User: The target is a DUF2789 domain-containing protein from Gammaproteobacteria: MDTTKANLNTLFEQLGMASDPVSISHFIQGYHLDADTPIEAAGFWSQAQADFLKEGRCSDGEWSEIIDQLDTLLHKN

The starting nanobody, numbered sequentially along its chain, is: QVQLVESGGGLVQAGGSLRLSCAASGSIGEILMMGWYRQAPGKQRELVAAITSNGETLYGDFVKGRFTISRGNAKNTVYLQMNSLSVEDTAVYYCAAMIRIGERRNKTYWGQGTQVTVSS

Co-folded model of the target and the binder:
């Protein structure tokens, strides 16, 4: 159904993390990824989180764009 | 083939306000997110504000309610209203846009930066 939209709020909910805008902003400012580290490979994810990110990034669904938004925010380049 | 054109920076006294604008031009895939970053000399670039295609807004911790990001009618334009400015807000402010460029391919474009200088 279209009642659950893929966005940064719902992505963080899927990852089991605090998902309000302040918490999201805090997360992206507290972590930095080197240019050669794909988002799903970062060491701070649980295995389940990393698997979700890897699968969602490669799927044909709406999550791939949202995961790319987060990836861009974490790379700070 | 996308260009970001920033405007609205300048010199302002502490306590004052500025409004930054950024317009994306050229091509045309879907804009997935637009936002503003800033960088002061000797410091790392930091997020000021972002607005996603889904309407979510994010702000850096230092903003503390003083800044508001909004999107223009054409959705290729973003504004940053900056109020209650202090000397600590002095920096070059960069517009950024994440734009879809192909099947599940996105690219982030950056503006040239606009200087904001807050005098006491």
């Amino acid at each position: 159904m279209d009642t659950t939209k893929a966005n940064l709020n719902t992505l963080f909910e899927q990852l089991g993390m605090a998902s309000d805008p302040v918490s999201i902003s805090h997360f992206i400012q507290g972590y930095h990824l080197d240019a050669d580290t794909p988002i799903e490979a970062a060491g701070f994810w649980s295995q389940a989180q990393a698997d979700f990110l890897k699968e969602g990034r490669c799927s044909d669904g709406e999550w791939s764009e949202i995961i790319d938004q987060l990836d861009t925010l974490l790379h700070k380049n | 083939q996308v260009q970001l054109v920033e405007s609205g920076g300048g010199l302002v006294q502490a306590g004052g306000s500025l409004r930054l604008s950024c317009a994306a031009s050229g091509s045309i895939g879907e804009i997935l997110m637009m936002g503003w970053y800033r960088q002061a000399p000797g410091k790392q670039r930091e997020l000021v504000a972002a607005i996603t295609s889904n309407g979510e807004t994010l702000y850096g911790d230092f903003v503390k309610g003083r800044f508001t990001i909004s999107r223009g009618n054409a959705k290729n334009t973003v504004y940053l209203q900056m109020n209650s400015l202090s000397v600590e807000d002095t920096a070059v402010y960069y517009c950024a846009a994440m734009i879809r460029i192909g099947e599940r391919r996105n690219k982030t474009y950056w503006g040239q930066g606009t200087q904001v200088t807050v005098s006491s």

Expert: Every structure and change in binding here is a prediction, not a measurement.

User: Is the nanobody with p.Leu32Trp a tighter or a looser binder?

Expert: Looser, by prediction. In CDR1, Leu32 rests against target Glu65, and its backbone hydrogen-bonds to target Gln69. The variant has no reliable bound structure, so it is only an inference that tryptophan is too bulky. The starting design remains the parent, meaning the best design so far.

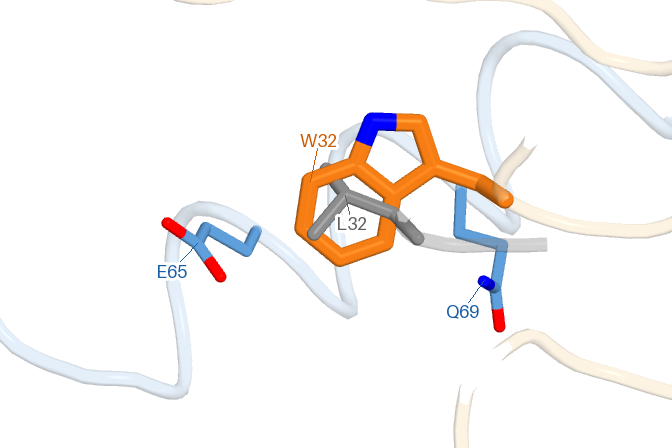
The p.Leu32Trp site, with the old side chain in gray, the new one in orange, and target Glu65 and Gln69 in blue. Each close-up shows one of several predicted models, with close polar atoms joined by dashes; only those that persist from model to model count as bonds in the text.

User: Is p.Leu32Asp an improvement or a regression over the parent?

Expert: A predicted regression. Its placement is uncertain too, but aspartate would remove leucine's nonpolar surface and bring a negative charge near target Glu65. Leu32 stays.

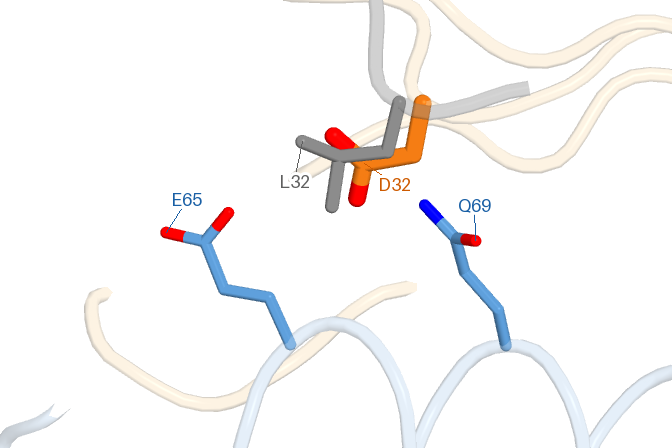
The p.Leu32Asp mutation beside target Glu65 and Gln69.

User: Is it true that p.Arg100Ser leaves binding unaffected?

Expert: No, binding is expected to drop. Arg100 in CDR3 forms a salt bridge with target Glu65. The variant's contacts are unresolved, but short, neutral serine presumably gives up the attraction to this acidic surface.

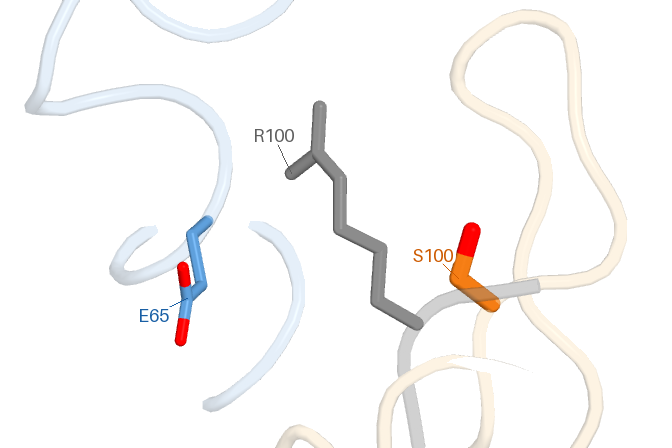
The p.Arg100Ser mutation with target Glu65.

User: Would p.Met33Tyr count as affinity-maturing?

Expert: No, it erodes predicted affinity. Met33 in CDR1 makes a hydrophobic contact with target Leu73. A rigid aromatic ring may fit that space poorly, though there is no dependable structure to confirm it.

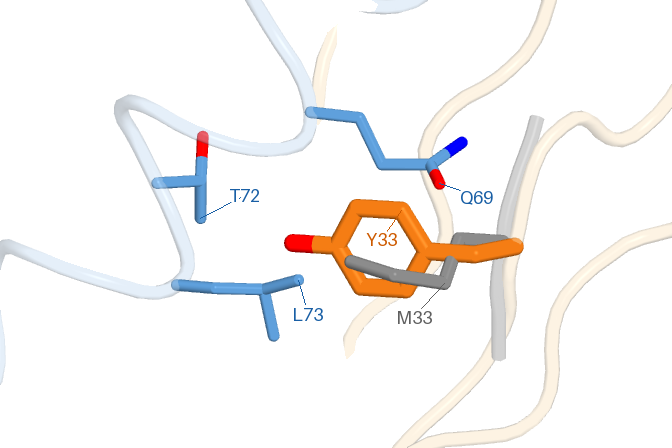
The p.Met33Tyr mutation with target Gln69, Thr72 and Leu73.

User: I only have budget for variants that improve binding. Does p.Asn106Tyr qualify?

Expert: It doesn't; computed binding goes down. Asn106 in CDR3 hydrogen-bonds to target Asp68. The variant cannot be placed with confidence, but tyrosine may be too large to substitute for the compact amide.

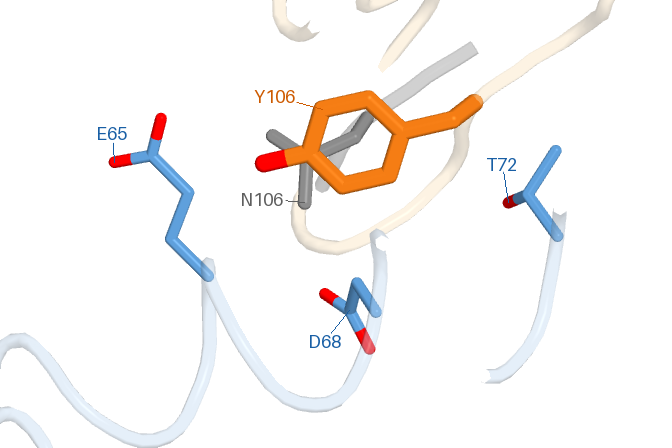
The p.Asn106Tyr mutation with target Glu65, Asp68 and Thr72.

User: Relative to the parent, is p.Thr108Tyr tighter or looser?

Expert: Looser, as modelled. Thr108 in CDR3 only grazes target Thr72, so there is little contact to lose. With no trustworthy arrangement for the variant, the contacts do not explain this result.

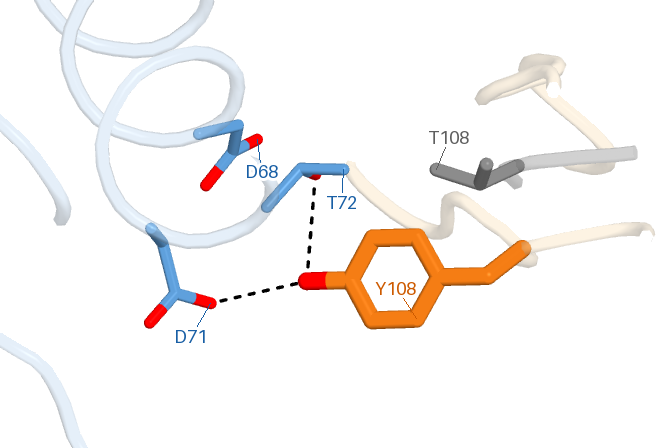
The p.Thr108Tyr mutation with target Asp68, Asp71 and Thr72.

User: Is p.Arg104Asp an improvement or a regression?

Expert: A regression in predicted binding. Arg104 in CDR3 hydrogen-bonds to the target backbone at Cys58 and Ser59. Aspartate lacks arginine's reach and side-chain hydrogen-bond donors, and the acidic target may repel it. Its actual position is uncertain.

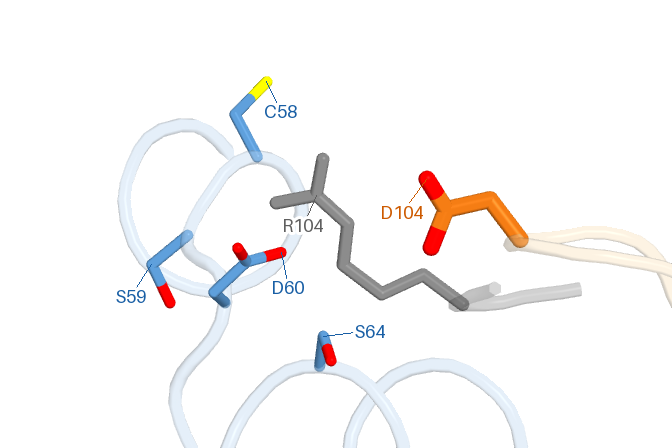
The p.Arg104Asp mutation with target Cys58, Ser59, Asp60 and Ser64.

User: Would p.Asn54Arg leave binding unaffected?

Expert: No, predicted binding falls. Asn54 in CDR2 lies against target Asn7. A long, charged arginine may be hard to accommodate in place of a small neutral residue, although the variant yields no convincing complex to inspect.

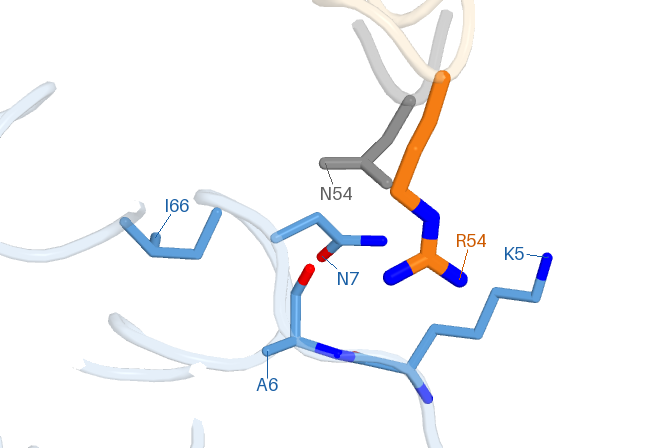
The p.Asn54Arg variant laid onto the parent's pose, with target Lys5, Ala6, Asn7 and Ile66.

User: Does p.Met33Asn mature affinity?

Expert: No, it is expected to erode it. The new contacts are uncertain, but short, polar asparagine probably cannot replace methionine's hydrophobic packing against target Leu73.

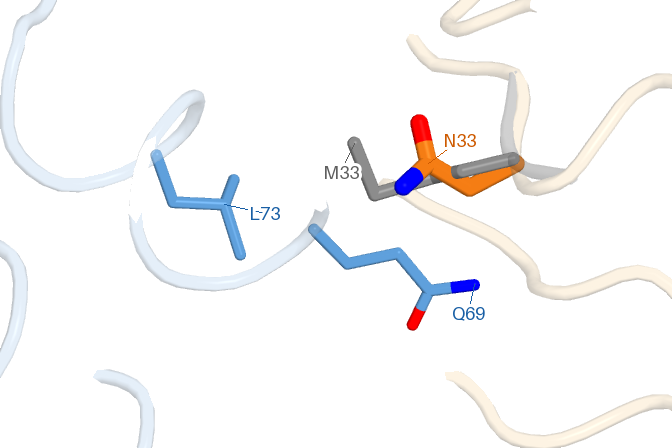
The p.Met33Asn variant laid onto the parent's pose, with target Gln69 and Leu73.

User: Does p.Met33Thr qualify for my budget?

Expert: It doesn't; modelled binding goes down. Threonine is partly polar and may fall short of target Leu73, which methionine reaches. Again, no reliable bound structure emerges, and the parent is still the starting design.

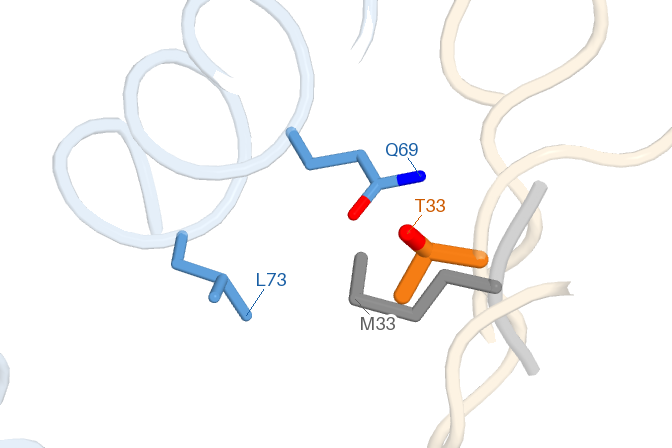
The p.Met33Thr mutation with target Gln69 and Leu73.

User: Is p.Met33Leu tighter or looser than the parent?

Expert: Tighter, by prediction. Leu33 keeps methionine's contact with target Leu73 and adds packing against target Gln69. Set beside tyrosine, asparagine and threonine, this suggests that the site suits a medium-sized aliphatic side chain, with leucine's branched tip fitting better than methionine's linear chain. This variant becomes the parent.

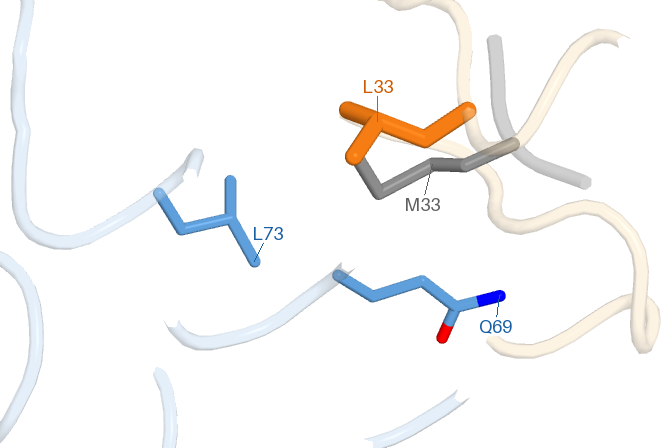
The p.Met33Leu mutation with target Gln69 and Leu73.

User: On that parent, is p.Asn106Trp an improvement or a regression?

Expert: A large predicted regression. Here Asn106 makes only light contact with target Asp68 and Thr72, and the tryptophan variant cannot be placed reliably. Since tyrosine also fares poorly, excess bulk seems a likelier cause than the loss of a particular bond.

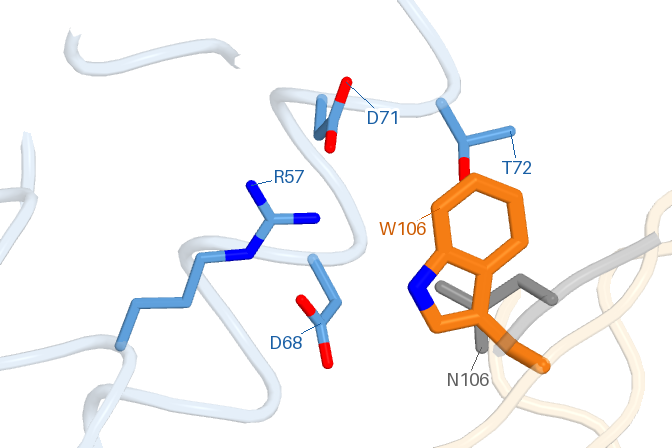
The p.Asn106Trp mutation with target Arg57, Asp68, Asp71 and Thr72.

User: Is it true that p.Arg100Lys leaves binding unaffected?

Expert: Yes, predicted binding is essentially unaffected. In this parent, Arg100 forms its salt bridge with target Asp68, whereas Lys100 merely brushes target Glu65. Given the drop with serine, a positive charge near these acids may matter more than one specific pairing. The parent keeps Arg100.

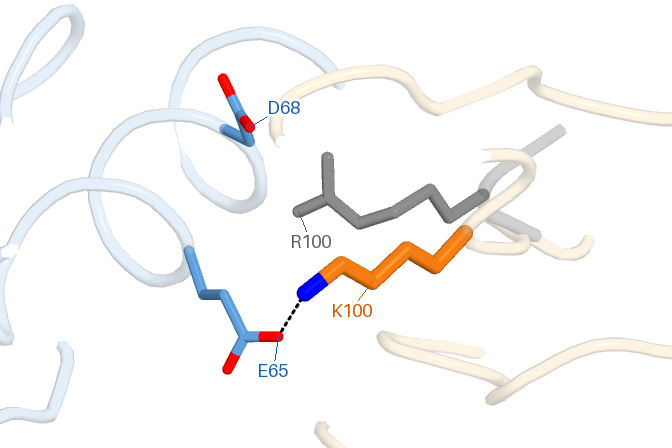
The p.Arg100Lys mutation with target Glu65 and Asp68.

User: Would p.Glu30Trp be considered affinity-maturing?

Expert: Yes, predicted affinity rises greatly. Glu30 in CDR1 holds a negative charge close to target Glu65, while Trp30 both packs against that residue and hydrogen-bonds to it. Elsewhere, the nanobody's framework Asp61 gains hydrogen bonds to target Gln29. Relief of repulsion and the new contacts probably both help, but this trial cannot separate them. Trp30 joins Leu33 in the parent.

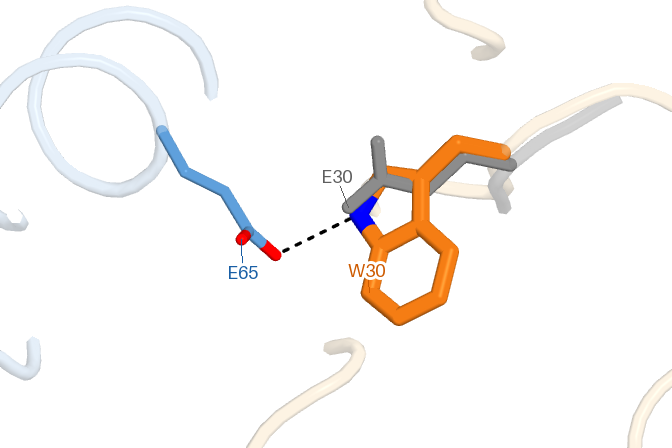
The p.Glu30Trp mutation with target Glu65.

User: With my budget still limited to better binders, does p.Ala50Val qualify?

Expert: It qualifies; computed binding goes up. Ala50 in CDR2 scarcely reaches target Leu73, whereas valine packs against it, plausibly filling a small hydrophobic gap. The nanobody's Leu47, Leu58 and Met98 also gain contacts with target Gln29, Pro21 and Leu73, respectively, although its Asp61 loses the hydrogen bonds to target Gln29. Val50 is carried forward.

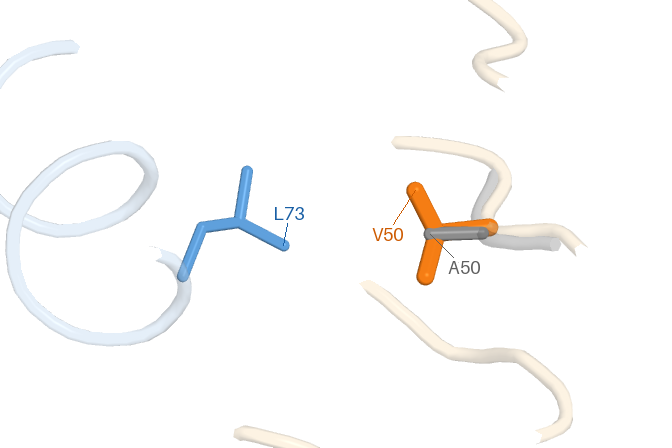
The p.Ala50Val mutation with target Leu73.

User: Relative to this parent, is p.Ser53Leu tighter or looser?

Expert: Far looser, as modelled. Ser53 in CDR2 hydrogen-bonds to target Glu65 and Gln69, while leucine has no hydroxyl and only skims them. The nanobody's Leu32 also loses its packing against target Asp68 and Gln69, and its Asn54 loses a hydrogen bond to target Gln69. The small serine appears to support a wider network, and it stays.

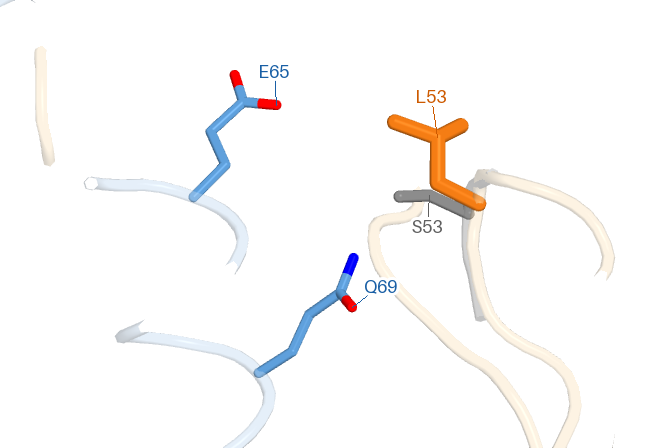
The p.Ser53Leu mutation with target Glu65 and Gln69.

User: Is p.Asn54Asp an improvement or a regression?

Expert: A large regression in predicted binding. Asn54 now hydrogen-bonds to target Gln69; aspartate loses that bond and makes only glancing contact with target Asn7. New packing between the nanobody's Leu32 and target Glu65 does not compensate. Asparagine and aspartate are similar in size, so the lost donor or added charge is the likely cause. With arginine also unfavorable, a neutral amide seems preferred.

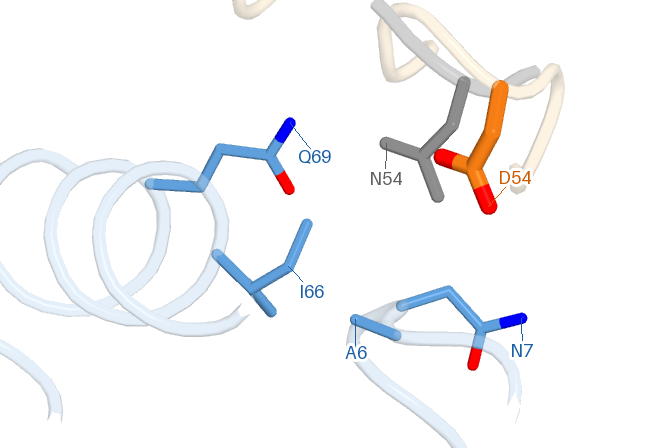
The p.Asn54Asp mutation with target Ala6, Asn7, Ile66 and Gln69.

User: On the current parent, would p.Thr108Tyr leave binding unaffected?

Expert: No, binding is expected to drop here too. Thr108 now sits against target Lys76, and tyrosine trades that contact for target Thr72 and Asn77. The nanobody's Leu32 shifts its packing from target Asp68 and Gln69 to Glu65, and its Met98 loses target Leu73. Its Asn54 and Asp61 gain contacts with target Asn7 and Gln29, respectively. The large ring may nudge the binder into a poorer fit, which would agree with the earlier tyrosine trial here. Thr108 stays.

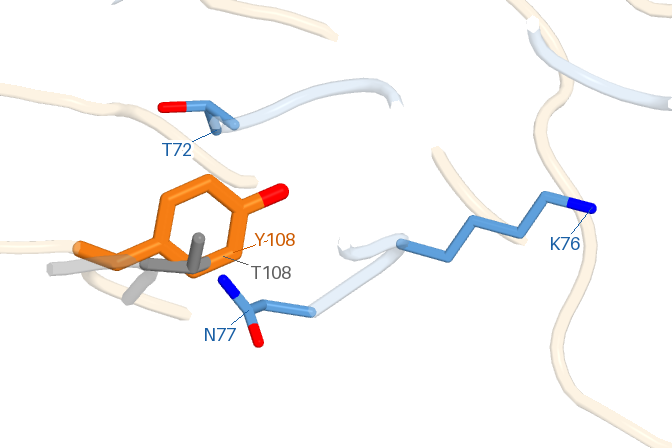
The p.Thr108Tyr mutation with target Thr72, Lys76 and Asn77.

User: Which design ranks best overall?

Expert: The variant p.Glu30Trp + p.Met33Leu + p.Ala50Val, which has a confidently modelled interface and is predicted to bind far better than the start.

Its sequence is: QVQLVESGGGLVQAGGSLRLSCAASGSIGWILLMGWYRQAPGKQRELVAVITSNGETLYGDFVKGRFTISRGNAKNTVYLQMNSLSVEDTAVYYCAAMIRIGERRNKTYWGQGTQVTVSS

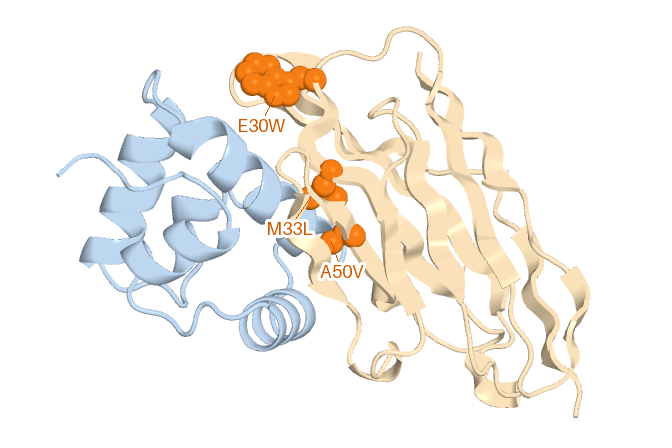
The whole final complex, with the target in pale blue, the nanobody in pale orange, and side chains that differ from the start as orange spheres.

User: What does this target want from a binder?

Expert: The predictions favor a close fit to the target helix that carries Glu65, Asp68, Gln69 and Leu73. Around target Leu73, they favor modest aliphatic side chains, with leucine at binder position 33 and valine at 50. Along the acidic stretch, they favor the binder's Trp30 and Leu32 for packing, and arginine or lysine at 100 for positive charge. Small, neutral polar residues supply hydrogen bonds: Ser53 to target Glu65 and Gln69, Asn54 to target Gln69, and Asn106 to target Asp68.

The binder's Met98 also lies against this helix, and its Glu56, Leu58, Tyr59 and Asp61 extend the modelled interface toward target Leu8, Ile24, Ser25 and His26, respectively, though no trial tests them.

The predictions disfavor acidic residues at binder positions 30, 32, 54 and 104, large aromatics at 32, 33, 106 and 108, short polar residues at 33 and 100, leucine at 53 and arginine at 54. Among these variants, added bulk is favored only where it replaces a like charge or appears to fill a small hydrophobic gap.